Substitutions in a Minibinder Directed at Cellulose Synthase Operon Protein C

The target was cellulose synthase operon protein C from Enterobacterales.

Target sequence: MKRAIKMNSRATRRLSTFCLSGALTLGAFGDALAASNDAALQALFAQANYWHEKSHDELAMESLQKVLLVDANNTQALYLMALWAQQGGDLQAAAQWRARLAKTSPNSASLQELDNAKKMTQVPQGQLSLARQQARSGNVPAALATWRSMFNGNVPPSGLAAEYYMTMASDKALYAQAIGELRQYVAQHPQENAPRVALGKALTWREDTRREGIAMLEPMASGSKDADSGLRQALLWLGPQSGDQQFYDTWMQRHPQDTEVQNYYRQRLSARRAGRVCQPQQRQYHRREAAV

Starting minibinder sequence: MSREERRLYRLMDRLVREASRRGPYIGYQFEALEDYVEDMLEDGASFREVARAMEEMLRGSDDPEVRSFLEEVIRALREGE

Structure prediction before any mutation:
């Protein structure tokens, strides 16, 4: 939540890198199975990604052009050419690459991702700031109306969808609606991680769905600091029962230095056995960006 | 990071932690306020500029919890100017 979507060039780059990593793993090379030498294409994609991560897109795109010499209709290469041209501001080239992608792979997730990335660069910053200001002031209905006005009455795309639904969930009168709509959104967009993290986090806000939220966040926590932070806080809200030990064991395996969470679990179990009302415990926060 | 920024970040972290213990809703709201302050500082705003933004928000807010956060943060910003 703290690092929720900032519409600057750095945030745009991070979103693009995340989509690339998640969509273009070695398993995704299977769509080139019938037409290509997989090992050679894999090497060229690895080279392209290496240069892109070093902010050398000119070299990255040269590697992609070599892929397109071998396989002119390669979906992944066309997607990356369009995406990186779009990020670099060459909108005419981006449109040309997008047109080839649309011809080769109509209605693909890659086209959807390109369109969402383009919409993110076009969001009116003044209205975005206003929506966020309204939310910070506790005026959730106004914030949601401002969000929808930016997208012709529709839910914002992708990473903004996560912020939109968390904003809705923060109003107790709208929480149930937020959960219902967010479940539908996640089901329709299974490739979008931020809305799924938002769903997991929002589920942890109520006692009756908190365990469902914890279970949803756990598999995402190693790849998302937002998921990991939300998971930690949910474990500190959970009134643990005997069946909950695995949640804390899993947490301590990834965070062996987190004595606050360990102490919370032990103290809350001790208090339950004695019949005492659990008392809030001051959290000892330790932010560690370990080499995970 | 300056000594004054470190003190401000520790204050906001404490306010968020205390709010989160009271519940997810007020905790989420304080996190959003903390994010706003941090975003302005990352964009190069001075403590004076941030304090003015917080004072404007304070004038527009009827929520006692939001007002409490803003008043504490404004005081810290003004002391560190």

Every structure and binding effect described here was predicted by computation rather than measured.

(1) The starting design served as the first template, the best design so far, from which a variant was made and against which it was judged. The first variant had tyrosine in place of Arg17, a residue of binder helix 1 with no sustained target contact. Binding after this substitution was predicted to be far weaker. The variant could not be placed on the target with confidence, so no particular contact explained the loss.

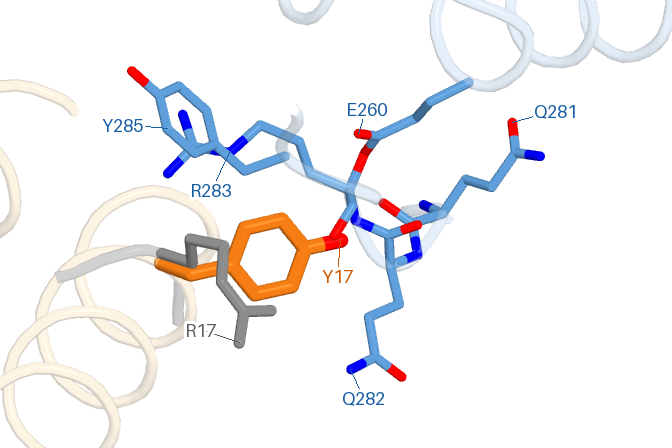
Tyrosine in place of binder Arg17, overlaid on the template's pose near target Glu260, Arg283 and Tyr285, with the old side chain gray, the new one orange and target residues blue. In every panel, a dashed line is a polar contact in that particular model; a bond that most other predictions lack is treated as absent in the text.

(2) Tyrosine was put in place of Asp35, which lay in binder helix 2 and only grazed target Lys2. The variant's modelled engagement with the target faded sharply, and no reliable binding position emerged. Removing a negative charge near the target's basic N-terminus may have contributed.

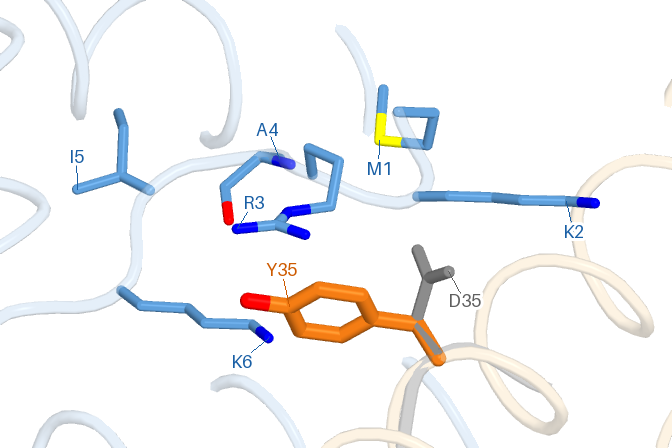
Tyrosine in place of binder Asp35, overlaid on the template's pose beside target Lys2, Arg3 and Lys6.

(3) This variant had arginine in place of Glu42, a helix 2 residue of the binder that lacked a persistent target partner. Compared with the template, its predicted binding was judged far worse. Its placement was uncertain, although the charge reversal might have been unfavorable near target Arg3 and Lys6. The starting design remained the template.

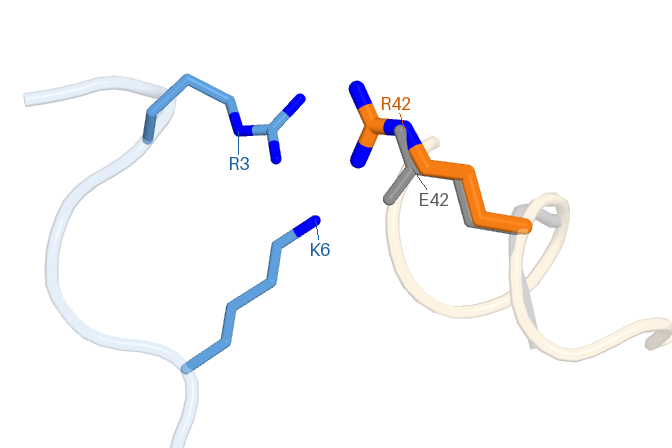
Arginine in place of binder Glu42, overlaid on the template's pose with target Arg3 and Lys6.

(4) Two binder substitutions were combined: aspartate in place of Arg17, which had no regular partner, and aspartate in place of Met57, which brushed target Arg136 and Ser137 from helix 3. The computed interaction benefited, and both were carried forward. In a shifted pose, Asp17 formed a salt bridge with target Lys2, while Asp57 formed one with target Arg136 and hydrogen-bonded to target Gln133. Binder Gln29 now rested against Arg136 and hydrogen-bonded to its backbone, and binder Tyr36 gained a hydrogen bond to the same arginine. Pairing acidic with basic side chains plausibly helped, but neither substitution could be credited alone.

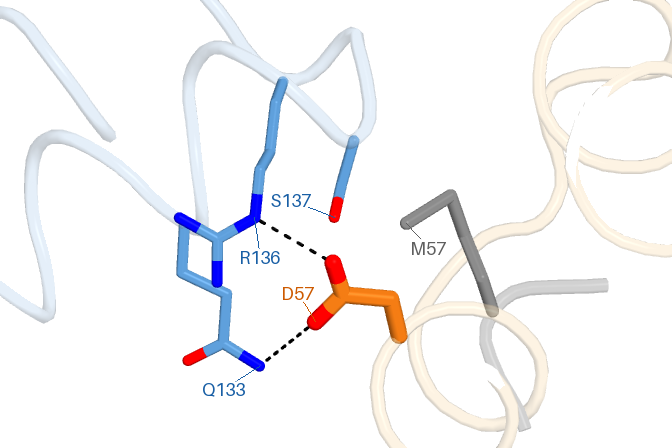
Aspartate in place of binder Met57, with target Gln133, Arg136 and Ser137.

(5) Binder helix 2 received valine in place of Ala32, which had scarcely reached target Arg136. The predicted outcome for binding was an improvement, and this variant became the template. Val32 packed against Arg136, suggesting that its extra methyl groups filled space along the arginine's aliphatic stem. As the binder moved, its Glu31 gained a salt bridge with target Lys201, while its Gln29 stopped packing against Arg136 and its Asp57 lost the bond to target Gln133.

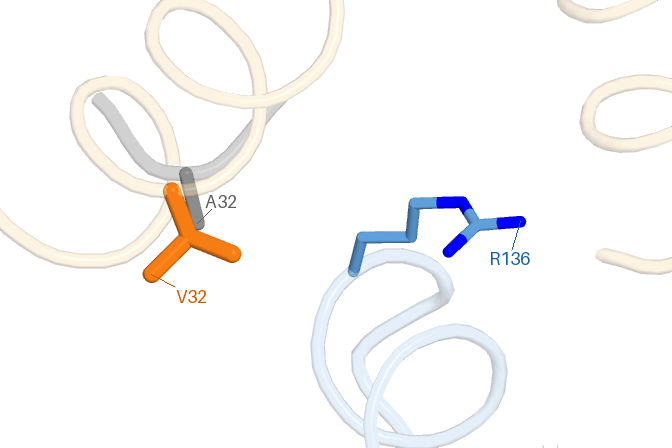
Valine in place of binder Ala32, with target Arg136.

(6) Valine was introduced in place of Ser61, a binder loop residue that lay against target Ser137 and hydrogen-bonded to its backbone. Binding afterward was expected to be much weaker. Val61 kept the packing but lost the bond, probably for want of a hydroxyl group. The pose also changed, separating binder Tyr25 from target Trp205 and breaking the hydrogen bond between binder Tyr36 and target Arg136.

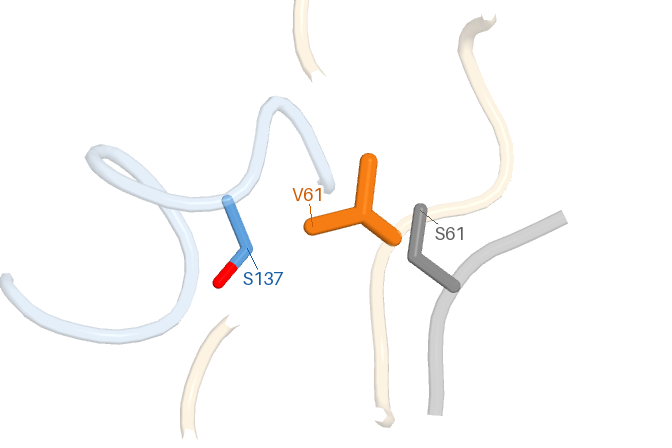
Valine in place of binder Ser61, with target Ser137.

(7) Phenylalanine stood in place of Leu33, which leaned on target Arg136 from binder helix 2. Predicted engagement fell steeply. Phe33 still met Arg136, but the displaced binder lost the hydrogen bonds from its Gln29 and Tyr36 to that residue, along with a salt bridge from its Arg21 to target Glu260. New contacts with target Ser137, Gly138 and Asn139 did not compensate. The ring was probably too bulky for the cluster around the arginine.

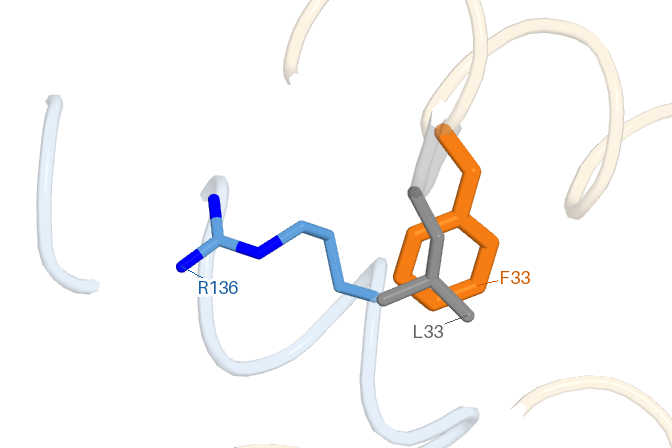
Phenylalanine in place of binder Leu33, with target Arg136.

(8) This variant combined tyrosine in place of Pro24 with valine in place of Ile26, both in binder helix 2. The proline had contacted target Trp205, Trp237 and Glu289, whereas the isoleucine had no consistent partner. Against the template, computed binding was judged much worse. Tyr24 retained the tryptophan contacts and Val26 remained unengaged. The binder resettled and gained contacts elsewhere, but lost the backbone hydrogen bond between its Ser20 and target Trp237, and its salt bridges to target Glu260 and Lys201. A large ring replacing compact proline may have forced the movement, though the substitutions were not separated.

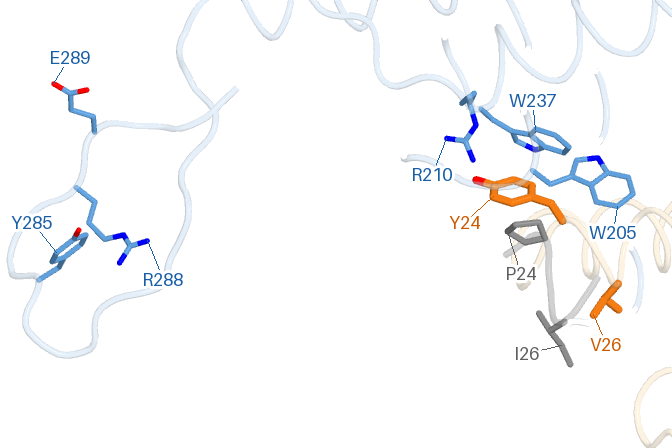
Tyrosine in place of binder Pro24 and valine in place of binder Ile26, with target Trp205, Trp237 and Glu289.

(9) Threonine was put in place of Tyr36, which both packed against and hydrogen-bonded to target Arg136 from binder helix 2. The modelled interaction suffered. In an altered pose, Thr36 preserved only the packing, presumably because its hydroxyl could not reach as far as tyrosine's.

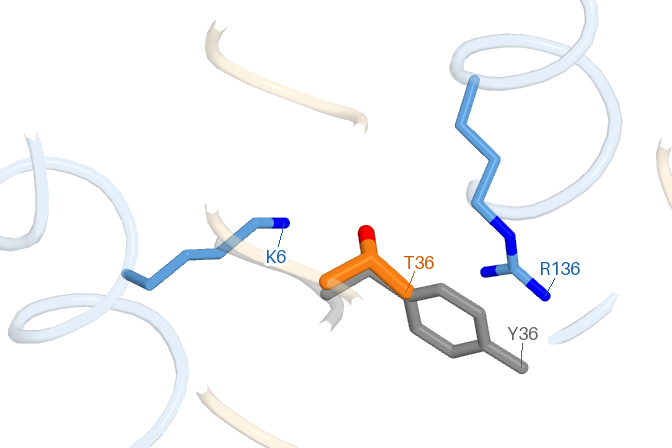
Threonine in place of binder Tyr36, with target Lys6 and Arg136.

(10) The binder was given valine in place of Tyr28, a helix 2 residue that spanned target Met166, Ser170 and Trp205. The outcome was a large decline in predicted binding. Val28 reached only Trp205, and the pose shifted, with binder Val32 leaving target Arg136. Valine appeared too short to cover the surface occupied by the aromatic ring.

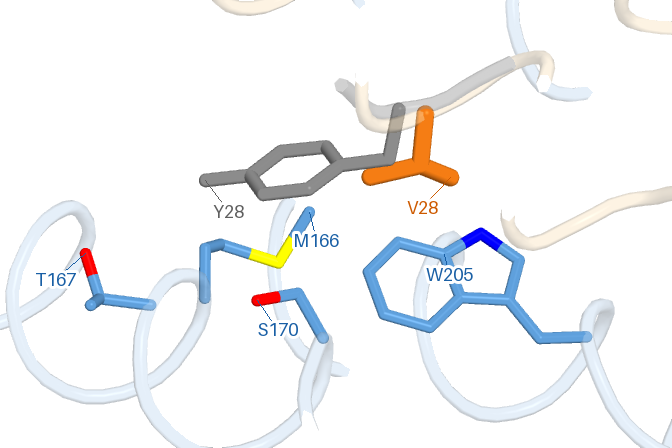
Valine in place of binder Tyr28, with target Met166, Ser170 and Trp205.

(11) Arginine was then tried in place of the same binder Tyr28, which in the template still met target Met166, Ser170 and Trp205. Binding after this substitution was computed to be weaker. Arg28 kept Met166 and Trp205 but missed Ser170. Its long side chain probably replaced more of the ring's packing than valine had, consistent with the smaller penalty.

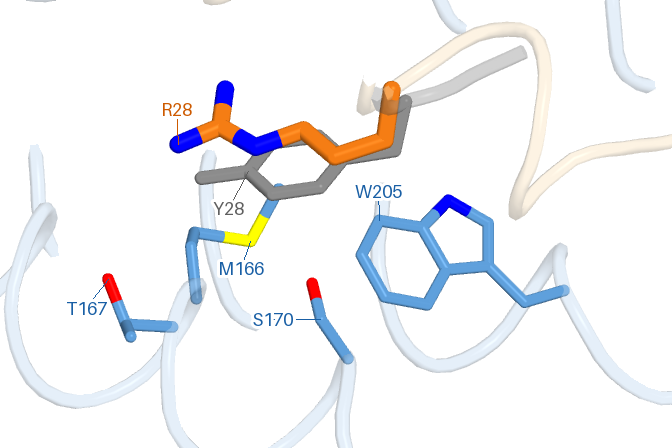
Arginine in place of binder Tyr28, with target Met166, Ser170 and Trp205.

(12) Aspartate was introduced in place of Gly23, which lightly contacted target Trp237 from the loop before binder helix 2. Predicted engagement intensified, and the substitution joined the template. Asp23 formed a salt bridge with target Lys172, and the adjusted pose brought binder Tyr25 against target Tyr175. The gain likely reflected a complementary charge where there had been no side chain.

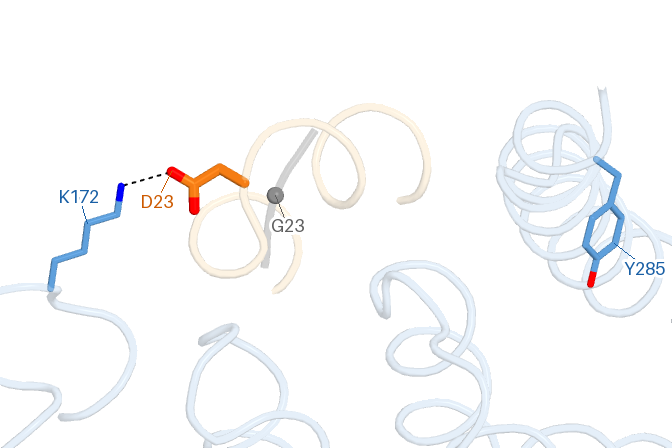
Aspartate in place of binder Gly23, with target Lys172 and Tyr285.

(13) This variant had tryptophan in place of Tyr25, which sat against target Ser170, Lys172, Tyr175 and Trp205 from binder helix 2. Its modelled binding was judged roughly equivalent, and the template was retained. With some movement, Trp25 kept those contacts, reached target Arg206 and hydrogen-bonded to the backbone of target Ala169. Either aromatic side chain seemed sufficient, and the added contacts brought no evident advantage.

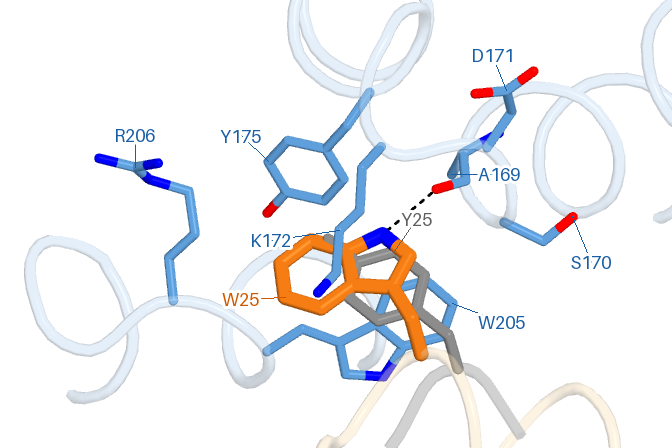
Tryptophan in place of binder Tyr25, with target Ala169, Lys172, Tyr175, Trp205 and Arg206.

(14) Threonine was put in place of Asp17 in binder helix 1, which by now had no lasting target contact. The predicted interaction was essentially unaffected, so aspartate stayed. Thr17 was likewise unengaged, although the binder shifted and its Glu38 formed a salt bridge with target Arg10. The earlier pairing with target Lys2 thus appeared dispensable in this template.

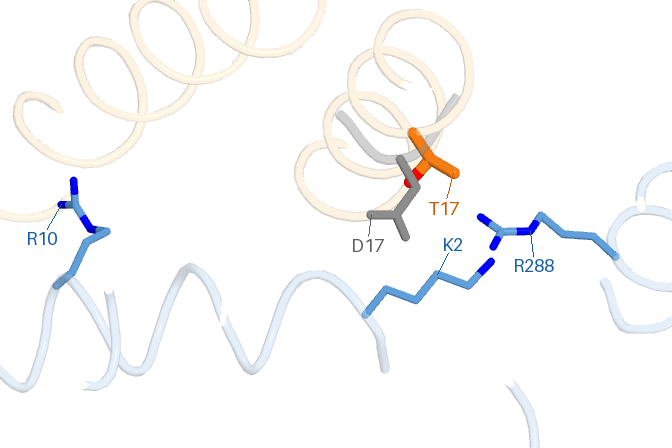
Threonine in place of binder Asp17, with target Lys2, Arg10 and Arg288.

(15) Binder helix 2 received leucine in place of Pro24, which rested on target Trp205 and Trp237, and aspartate in place of Glu38, which had no stable partner. The outcome for computed binding was a steep decline. In a changed pose, Leu24 still touched both tryptophans and Asp38 formed a salt bridge with target Arg13, so the contacts did not explain the result. Proline's rigidity at the start of the helix may have mattered, but neither substitution was tested alone.

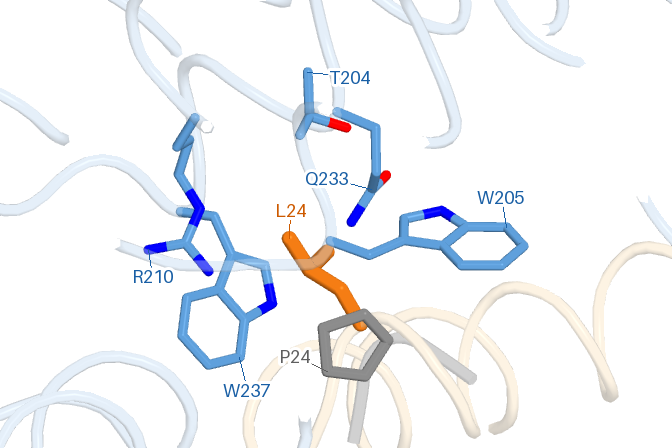
Leucine in place of binder Pro24, with target Trp205 and Trp237.

The best design overall was variant 12, with aspartate in place of Arg17, Gly23 and Met57, and valine in place of Ala32. Its predicted binding ranked far above that of the starting design, and its interface was modelled with confidence.

Final sequence: MSREERRLYRLMDRLVDEASRRDPYIGYQFEVLEDYVEDMLEDGASFREVARAMEEDLRGSDDPEVRSFLEEVIRALREGE

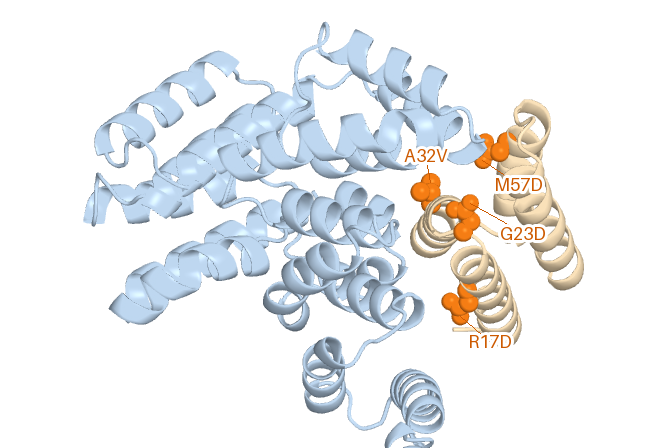
The whole final complex, with the target pale blue, the binder pale orange and side chains that differ from the start shown as orange spheres.

The predictions favored a binder that held two target regions. Around target Arg136, they preferred medium-sized aliphatic side chains at binder positions 32 and 33, hydrogen bonds from binder Gln29 and Tyr36, and an acidic residue at position 57, although that residue was introduced only as part of a pair. Nearby, the small, polar binder Ser61 suited the backbone of target Ser137. On the target surface formed by Met166, Ser170, Lys172, Tyr175, Trp205 and Trp237, they favored a binder with aspartate at 23, proline at 24, tyrosine or tryptophan at 25 and tyrosine at 28, supported by a backbone hydrogen bond at its Ser20.

The predictions disfavored shortening binder Tyr28 or Tyr36, placing arginine at 28, enlarging Leu33 and removing the hydroxyl of Ser61, as well as both paired substitutions that replaced Pro24. At the binder's periphery, they tolerated aspartate or threonine at 17, but argued against tyrosine there and against exchanging the acidic Asp35 and Glu42 for aromatic and basic side chains, respectively.